# Fitting an antibody to PilZ from Sphingobium indicum

The surface this antibody covers on the pilus assembly protein PilZ consists of a helix and neighbouring loops, where aromatic and aliphatic side chains lie among polar and charged ones. All structures and outcomes here are computer predictions, not measurements.

Target: MRHPAQFRTSTLKEPVMLVDLSSAGCRIETTGIHLAEGQRVVVRPQGFEGLCATVIWSDYGAAGLAFETPLYQPLVDHLCRLSNIAAEMTEIAA

Starting antibody Fv: VH: EVQLVESGGGLVQPGGSLRLSCAASEFTFSSYYMSWVRQAPGKGLEWVSVILTSGYSFYADSVKGRFTISRDNSKNTLYLQMNSLRAEDTGVYYCARGRSNPIDYWGQGTLVTVSS VL: DIQMTQSPSSLSASVGDRVTITCQASQDISKFLNWYQQKPGKAPKLLIFDATKLQTGVPSRFSASGSGTDFTFTISSLQPEDIATYYCHQSYASPETFGQGTRLEIK

Predicted complex (target, then binder):
């Protein structure tokens, strides 16, 4: 799945792409930010509230996050479905 | 101990409306997903709706457009507004909470009877 | 919608017997399968969550296994207070769904 999101730390706020979502965590694609392992962050999927997470790993352009509280799994499924619908509509319009 | 107490059930004619309430105590209400699950007499459990901590809501297809789940975190209360009631909506309506588990405590239920 | 099929629909067993109930999901639901006990005239009670994890305060004679589509619930030594209807429940996708229930009686 790919879903637009807003990422923030105490000093940063920027758009990212949410990929690889589960109830326990996610992967984000960034514009080349390096994050510290163990750093607390917030990811806000477009249209939802911010999700508190901890950085598990970071590399140039990507990071893996663990949610502090596991997500309601039907919400995970719902976000994946929205991403499929958005991709289909973009494909049709192009 | 966790308490969930439903109220507002009763006898109503088809096409009528009811509003169910669920009073919650002894836990941090605002941190939990809240659900309604119903059970027709002598039948199994049927999930009706959930409201997330953010206010996001999901509904079973059978009630979508007719029922509205809501919550008031300042009053520790969950609601279910039921409009355009049908005979098949008859049953006991349970209030339930969830967090990491979708449902871990249930109230004792309130009976809704939709009958001519 | 994800359909949940329990087997058997009802059963009778003697005190001390090992009881097994199965649940099959119509699609892969990973570990998002829960087991509830409902005694006559009472609200349901959570016994097992995440397919295998015992809820706090639930006796150790209750256990469960499975992942994906096939799930099993076991009572290792049936007690008189275990008379109830048991439901499996998927919490993977909306709408959440329950199995039709298994009514357990003591001989």
């Amino acid at each position: 799945m790919r879903h637009p999101a807003q990422f923030r730390t105490s000093t940063l706020k920027e758009p990212v792409m949410l990929v690889d979502l589960s109830s326990a965590g996610c992967r984000i694609e960034t514009t080349g930010i390096h994050l510290a392992e163990g750093q607390r962050v917030v990811v806000r999927p477009q249209g939802f509230e911010g999700l508190c997470a901890t950085v598990i790993w970071s590399d140039y352009g990507a990071a893996g996050l663990a949610f502090e509280t596991p997500l309601y799994q039907p919400l995970v499924d719902h976000l994946c479905r929205l991403s499929n619908i958005a991709a289909e509509m973009t494909e049709i319009a192009a | 101990e966790v308490q969930l107490v439903e109220s507002g059930g009763g006898l109503v004619q088809p096409g009528g409306s009811l509003r169910l309430s669920c009073a919650a105590s002894e836990f941090t209400f605002s941190s939990y997903y809240m659900s309604w699950v119903r059970q027709a007499p002598g039948k199994g459990l049927e999930w009706v709706s959930v409201i997330l901590t953010s206010g996001y809501s999901f509904y079973a297809d059978s009630v979508k457009g007719r029922f509205t789940i809501s919550r008031d975190n300042s009053k520790n209360t969950l609601y279910l507004q039921m409009n355009s009631l049908r005979a098949e909506d008859t049953g006991v309506y349970y209030c339930a909470r969830g967090r990491s588990n979708p449902i871990d405590y249930w109230g004792q239920g309130t009976l809704v009877t939709v009958s001519s | 919608d994800i359909q949940m099929t329990q087997s058997p629909s009802s059963l009778s067993a003697s005190v001390g017997d090992r009881v097994t109930i199965t649940c099959q999901a119509s699609q892969d639901i990973s570990k998002f399968l829960n087991w509830y006990q409902q005694k006559p005239g009472k609200a349901p009670k959570l016994l097992i969550f995440d397919a295998t994890k015992l809820q706090t305060g639930v006796p150790s004679r209750f256990s469960a296994s499975g992942s994906g589509t096939d799930f099993t619930f076991t009572i290792s030594s049936l007690q008189p207070e275990d008379i109830a209807t048991y439901y499996c429940h998927q919490s993977y996708a909306s709408p959440e769904t329950f199995g039709q229930g298994t009514r357990l009686e003591i001989k």

H: and L: mark the antibody's heavy and light chains, numbered sequentially along each; unprefixed residues belong to the target. Each design is made from, and compared with, the best so far, called the parent.

## 1. H:Y33H + L:F32T + L:S91T + L:Y92F

H:Tyr33 in CDR-H1 rests on Tyr72 and hydrogen-bonds to its backbone. L:Phe32 (CDR-L1) and L:Tyr92 (CDR-L3) lie against Gln73, while L:Ser91 grazes Gln73 and Pro74. What happens when all four change?

Prediction: Predicted binding is far weaker, with no reliable placement of the antibody. Lost aromatic surface may matter, but no single mutation can be blamed.

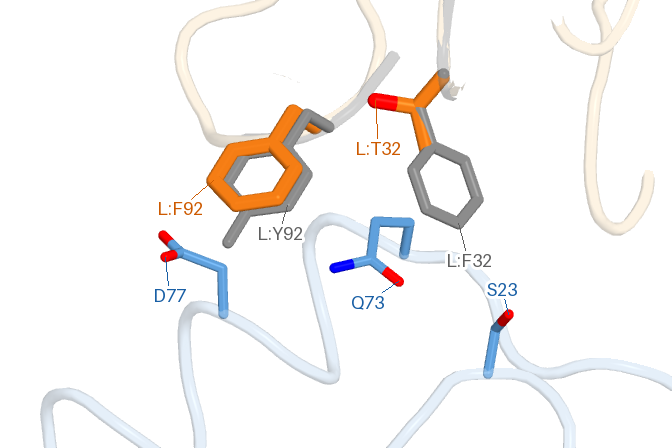
L:Y92F + L:F32T on the parent's pose near Ser23, Gln73 and Asp77, with old side chains gray, new ones orange and target residues blue. In every panel, a dashed line is a polar contact in that particular model; the discussion ignores those that don't recur across predictions.

## 2. L:S94A

L:Ser94 in CDR-L3 only brushes Pro74. What does removing its hydroxyl do?

Prediction: The mutation is predicted to be helpful, and this design becomes the parent. Alanine keeps the same faint contact; a methyl group may suit the nonpolar proline ring better than a hydroxyl does.

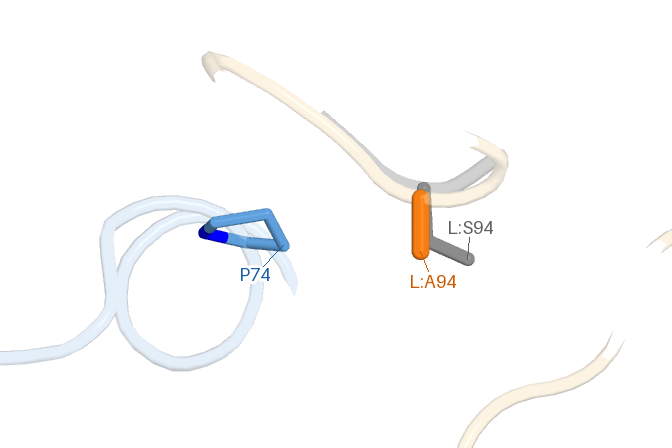
L:S94A beside Pro74.

## 3. L:A93V

Next door, L:Ala93 lightly touches Pro74 and Asp77. How does valine fare there?

Prediction: This design is much less likely to bind, by the model, and finds no convincing pose. Branching so near the backbone may crowd the helix or distort the antibody's loop.

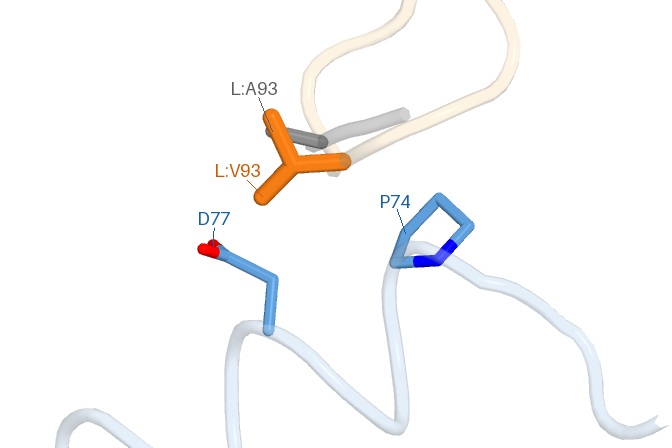
L:A93V on the parent's pose, near Pro74 and Asp77.

## 4. H:L52V + H:S54D + H:Y56K + L:F32R

In CDR-H2, H:Leu52 contacts Tyr72 and Leu75, H:Ser54 meets Glu49, and H:Tyr56 lies against Phe48 and His78, hydrogen-bonding to the latter. L:Phe32 covers Gln73. What do three charges and a shorter side chain bring?

Prediction: Predicted affinity is far lower, and the complex is uncertain. Aspartate could repel Glu49, and two aromatic rings disappear, though these effects cannot be separated.

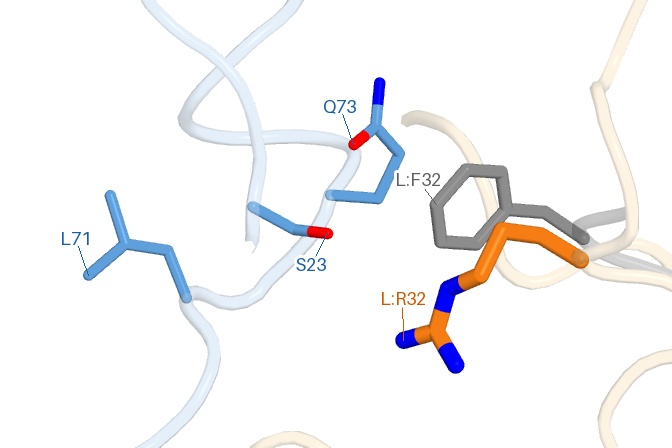
L:F32R on the parent's pose, near Ser23, Leu71 and Gln73.

## 5. H:S54A

H:Ser54 sits against Glu49. What if it alone becomes alanine?

Prediction: The change is expected to hurt badly, leaving no dependable pose. Serine has no modelled hydrogen bond to the target, so the contacts do not explain so large a loss.

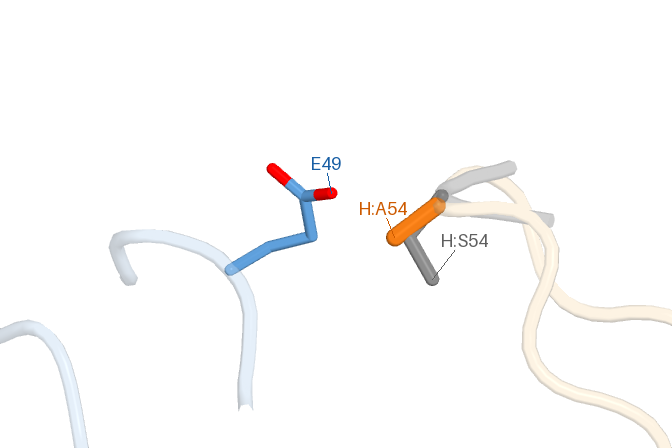
H:S54A on the parent's pose, beside Glu49.

## 6. H:Y33I + H:V50I + L:Y92P + L:E96R

H:Tyr33, H:Val50 (CDR-H2) and L:Glu96 (CDR-L3) surround Tyr72, with the glutamate hydrogen-bonding to it. L:Tyr92 contacts Gln73. How does rebuilding this pocket turn out?

Prediction: The set is predicted to be very harmful, and the antibody has no settled position. Reversing the charge of Tyr72's partner, removing a ring beside it or constraining CDR-L3 with proline could each contribute.

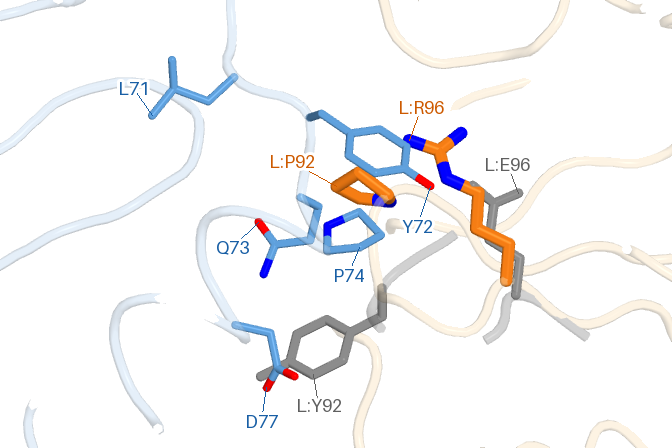
L:Y92P + L:E96R on the parent's pose, around Tyr72, Gln73 and Pro74.

## 7. H:T53L

H:Thr53 in CDR-H2 makes no consistent target contact. What does leucine do here?

Prediction: It is predicted to be harmless, with about the same result, so the parent stays. Leucine just reaches Glu49, probably too lightly to matter.

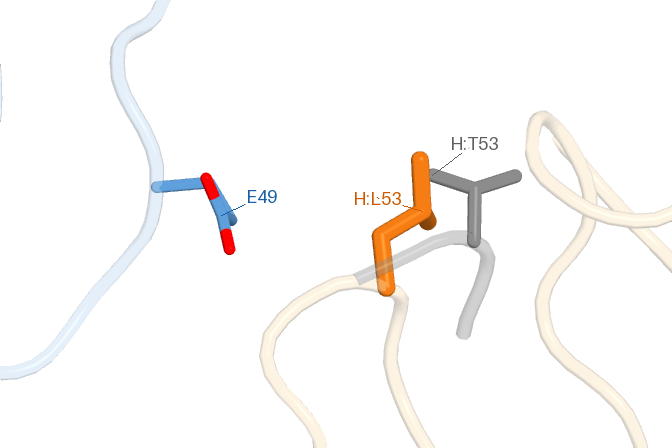
H:T53L near Glu49.

## 8. H:F58L + H:S100K + L:S91G + L:Y92R

H:Phe58 in CDR-H2 touches Tyr72 and His78, and H:Ser100 in CDR-H3 meets Pro70. L:Ser91 skims Gln73 and Pro74, and L:Tyr92 leans on Gln73. What follows from replacing them together?

Prediction: Predicted binding is much weaker, without a trustworthy pose. Two rings are lost and glycine may loosen CDR-L3, but the cause is unresolved.

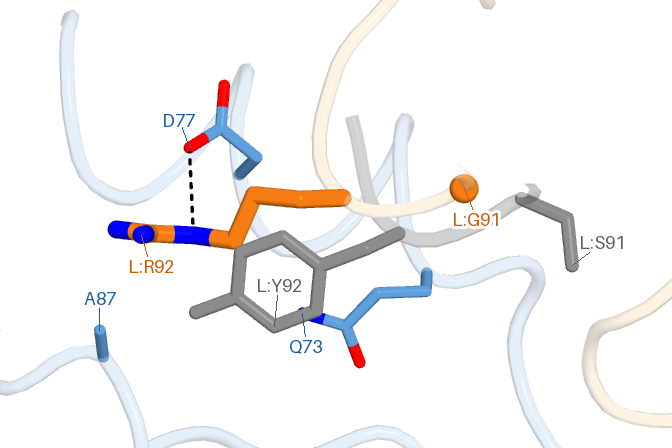
L:Y92R + L:S91G near Gln73, Asp77 and Ala87.

## 9. H:V50W + H:Y56S + H:S100W + L:Y92L

H:Val50 contacts Tyr72 and H:Ser100 contacts Pro70. H:Tyr56 spans Phe48 and His78, while L:Tyr92 meets Gln73. What if the small residues grow and the tyrosines shrink?

Prediction: By the model, the design is far less likely to bind, and no clear complex emerges. The tryptophans may not fit, and serine is probably too short to keep H:Tyr56's hydrogen bond to His78.

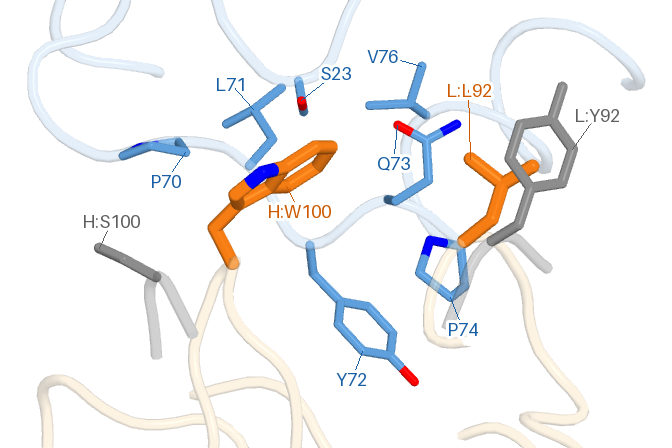
H:S100W + L:Y92L on the parent's pose, near Pro70, Tyr72 and Gln73.

## 10. H:V50L

H:Val50 lies against Tyr72. How does one more carbon affect the fit?

Prediction: Predicted affinity is sharply lower, and the pose becomes unreliable. Both residues are hydrophobic, which suggests that space beside Tyr72 is tight and shape matters.

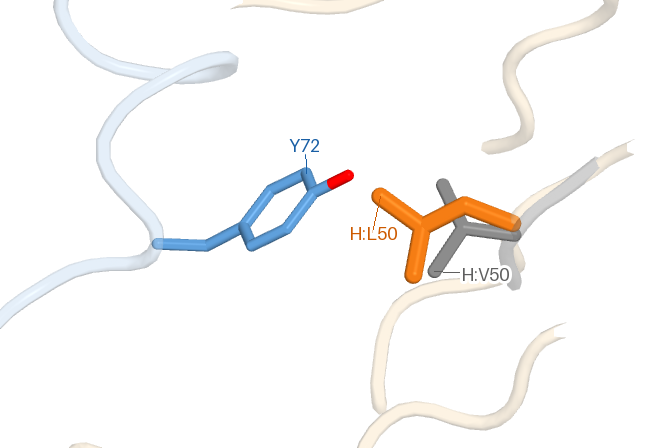
H:V50L on the parent's pose, beside Tyr72.

## 11. L:A93Y

L:Ala93 has only glancing contact with Pro74 and Asp77. What about an aromatic ring there?

Prediction: The mutation is expected to hurt, although tyrosine does settle against Asp77. The smaller valine fares worse, so bulk alone is not the explanation; this spot may favor alanine while tolerating a ring better than an early branch.

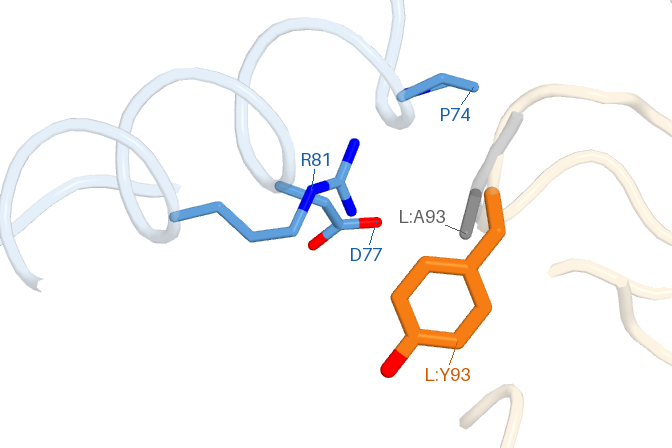
L:A93Y near Pro74, Asp77 and Arg81.

## 12. H:R99N + L:T52S + L:Y92K + L:A94T

H:Arg99 in CDR-H3 grazes Thr69, and L:Thr52 in CDR-L2 has no steady partner. L:Tyr92 contacts Gln73, and L:Ala94 brushes Pro74. How do these polar replacements fare?

Prediction: Predicted binding is weaker. L:Lys92 forms a salt bridge with Asp77 and L:Thr94 presses on Tyr72 and Pro74, but H:Asn99 loses Thr69 and the unchanged H:Tyr56 lets go of His78. The gains apparently fail to offset these losses and that of the ring against Gln73.

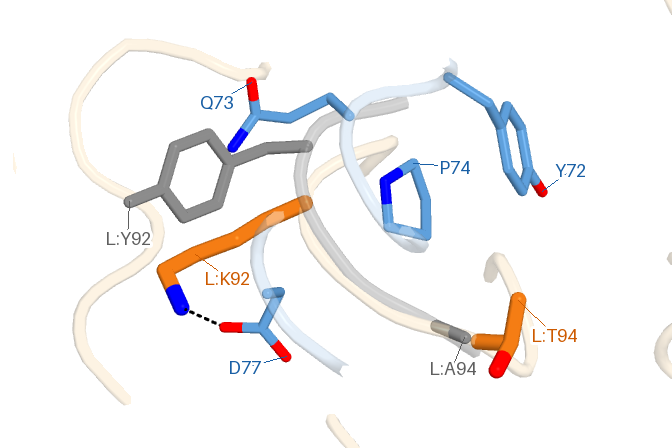
L:Y92K + L:A94T near Tyr72, Gln73, Pro74 and Asp77.

## 13. H:T53L + H:S54A + H:F58M + L:F32Y

H:Thr53 has no regular contact, H:Ser54 meets Glu49, H:Phe58 touches Tyr72 and His78, and L:Phe32 covers Gln73. What happens when two earlier mutations join two new ones?

Prediction: Predicted affinity is higher, and all four pass into the new parent. The backbones of H:Leu53, H:Ala54 and H:Gly55 hydrogen-bond to Glu49, while L:Tyr32 uses its added hydroxyl to gain polar contact, bonding to Ser23 and Gln73. H:Met58 keeps only His78, and H:Tyr56 shifts from His78 toward Leu75.

The new hydrogen bonds plausibly help, but no mutation can take sole credit. H:S54A is predicted to be very harmful alone, so its effect seems to depend on its companions.

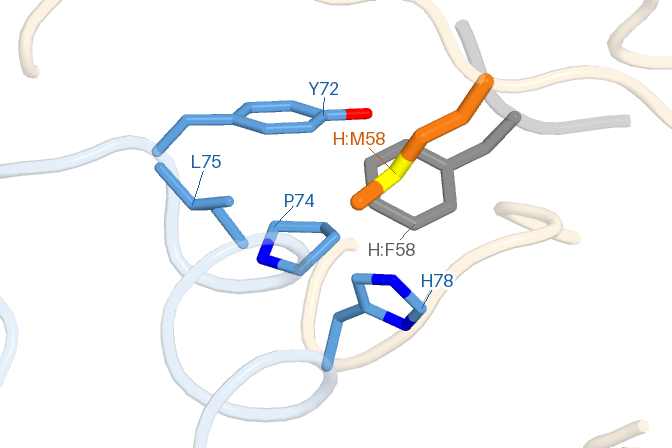
H:F58M near Tyr72, Pro74, Leu75 and His78.

## 14. H:L53I + H:A54V + H:Y56F + L:E96Y

H:Leu53 and H:Ala54 hold Glu49 through their backbones. H:Tyr56 contacts Phe48 and Leu75, and L:Glu96 hydrogen-bonds to Tyr72. What does a more hydrophobic set do?

Prediction: It is expected to hurt greatly, and the model cannot place the antibody with confidence. Branched residues may disturb the turn holding Glu49, or a new ring may crowd Tyr72.

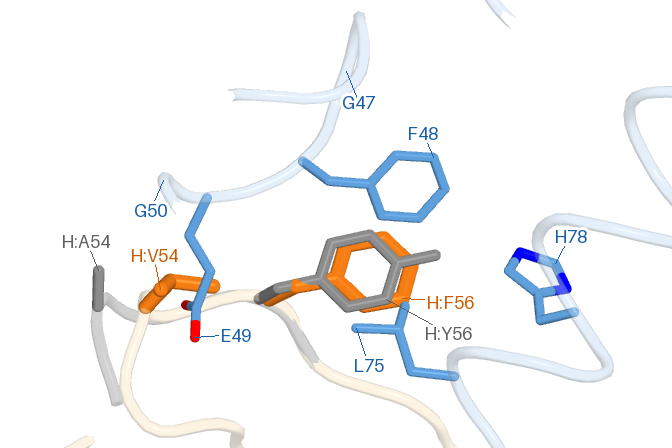
H:Y56F + H:A54V on the parent's pose, near Phe48, Glu49, Leu75 and His78.

## 15. H:L52V + H:Y56I + H:R99W + L:Y32T

H:Leu52 touches Glu49, Tyr72 and Leu75, H:Tyr56 touches Phe48 and Leu75, and H:Arg99 now rests on Thr69. L:Tyr32 bonds to Ser23 and Gln73. What comes of shrinking three and enlarging one?

Prediction: Predicted binding is far weaker. H:Trp99 retains Thr69, but H:Val52 keeps only Tyr72, H:Ile56 keeps only Phe48, and L:Thr32 scarcely reaches Gln73. H:Gly55 also loses its bond to Glu49. The shorter side chains probably cannot reach Leu75 or Ser23.

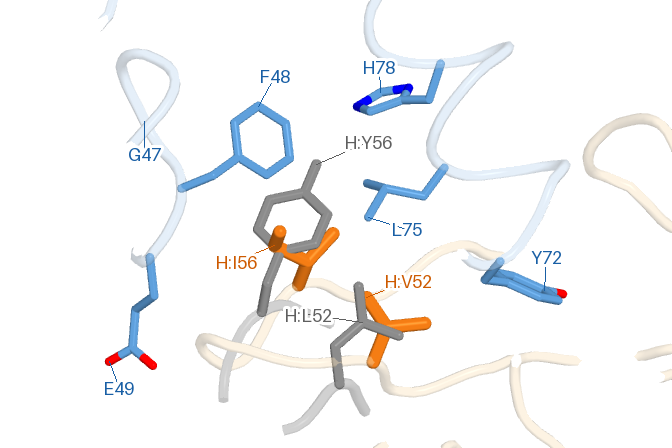
H:Y56I + H:L52V near Phe48, Glu49, Tyr72 and Leu75.

## 16. H:G98P

H:Gly98 in CDR-H3 has no lasting contact with the target. How does proline change things?

Prediction: This design is more likely to bind, by the model, and becomes the parent. Proline only skims Tyr72, so it may act by stiffening the loop. Elsewhere, H:Tyr33 gains a hydrogen bond to Glu49, and both it and H:Leu53 nestle against that residue. H:Ala54 and H:Gly55 give up some contact with Glu49, and H:Tyr56 leaves Leu75.

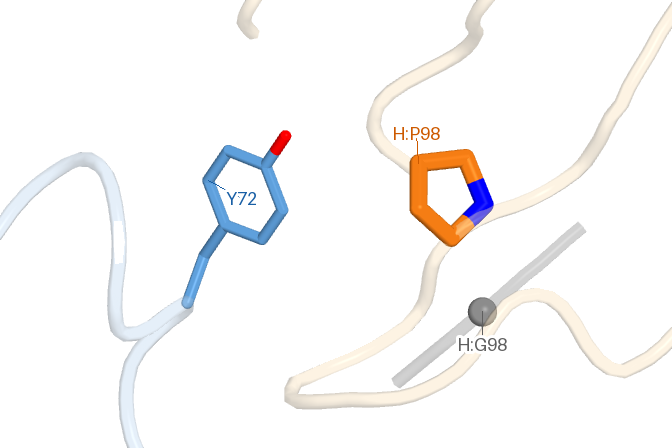
H:G98P beside Tyr72.

## 17. H:Y33Q + H:Y56Q + H:R99K + H:N101E

H:Tyr33 spans Glu49 and Tyr72, and H:Tyr56 spans Phe48 and His78, hydrogen-bonding to Glu49 and His78 respectively. In CDR-H3, H:Arg99 grazes Thr69 and H:Asn101 grazes Gln73 and Pro74. What do flexible polar side chains do here?

Prediction: The combination is predicted to be severely harmful, with no credible pose. Glutamine can hydrogen-bond but lacks tyrosine's broad face, one possible cause among four changes.

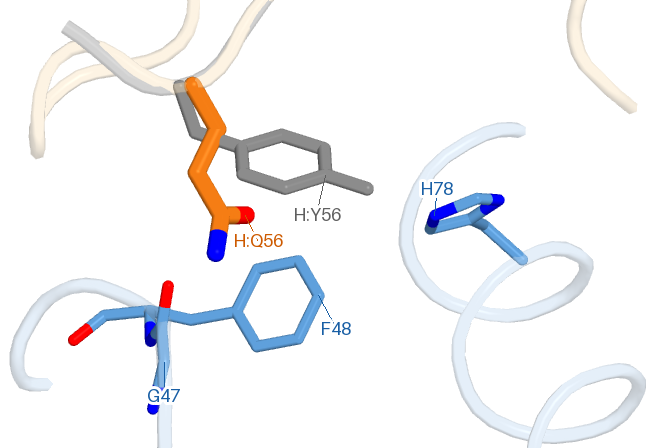
H:Y56Q on the parent's pose, near Gly47, Phe48 and His78.

## What this target wants from a binder

The best design is design 16, carrying H:T53L + H:S54A + H:F58M + H:G98P + L:F32Y + L:S94A. Its predicted binding is far stronger than the starting antibody's, though the modelled interface is only moderately certain.

Final sequence: VH: EVQLVESGGGLVQPGGSLRLSCAASEFTFSSYYMSWVRQAPGKGLEWVSVILLAGYSMYADSVKGRFTISRDNSKNTLYLQMNSLRAEDTGVYYCARPRSNPIDYWGQGTLVTVSS VL: DIQMTQSPSSLSASVGDRVTITCQASQDISKYLNWYQQKPGKAPKLLIFDATKLQTGVPSRFSASGSGTDFTFTISSLQPEDIATYYCHQSYAAPETFGQGTRLEIK

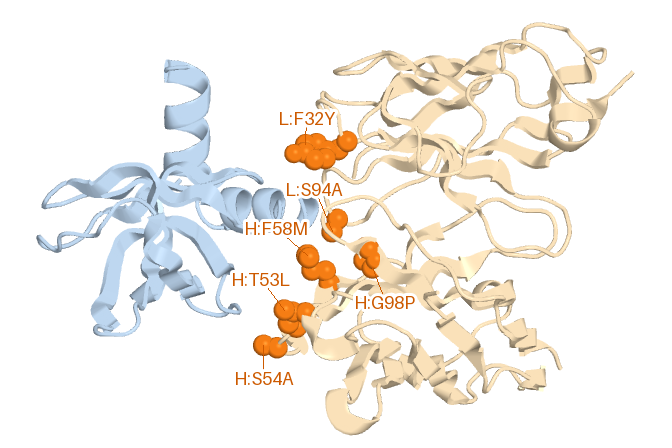
The final complex, with the target pale blue, the antibody pale orange and side chains that differ from the start shown as orange spheres.

The predictions favor a close fit around Tyr72, supplied by aromatic H:Tyr33, compact H:Val50 and the hydrogen-bond acceptor L:Glu96. Glu49 takes hydrogen bonds from H:Tyr33 and the backbone of H:Leu53 and H:Ala54. Hydrophobic H:Leu52 covers Leu75, H:Met58 meets His78, and small H:Ser100 bonds to the backbone of Pro70.

Tyrosines suit the flanks: H:Tyr56 against Phe48 and His78, L:Tyr32 against Ser23 and Gln73, and L:Tyr92 against Gln73. Most evidence for these comes from combined mutations. Single mutations support alanine at L:93 and L:94, beside the helix, and proline at H:98.

The predictions argue against leucine at H:50, larger residues at L:93, and combinations that trade interface tyrosines for smaller or charged side chains. They also favor keeping H:Ala54 with the mutations it arrives with, since alone it is expected to hurt.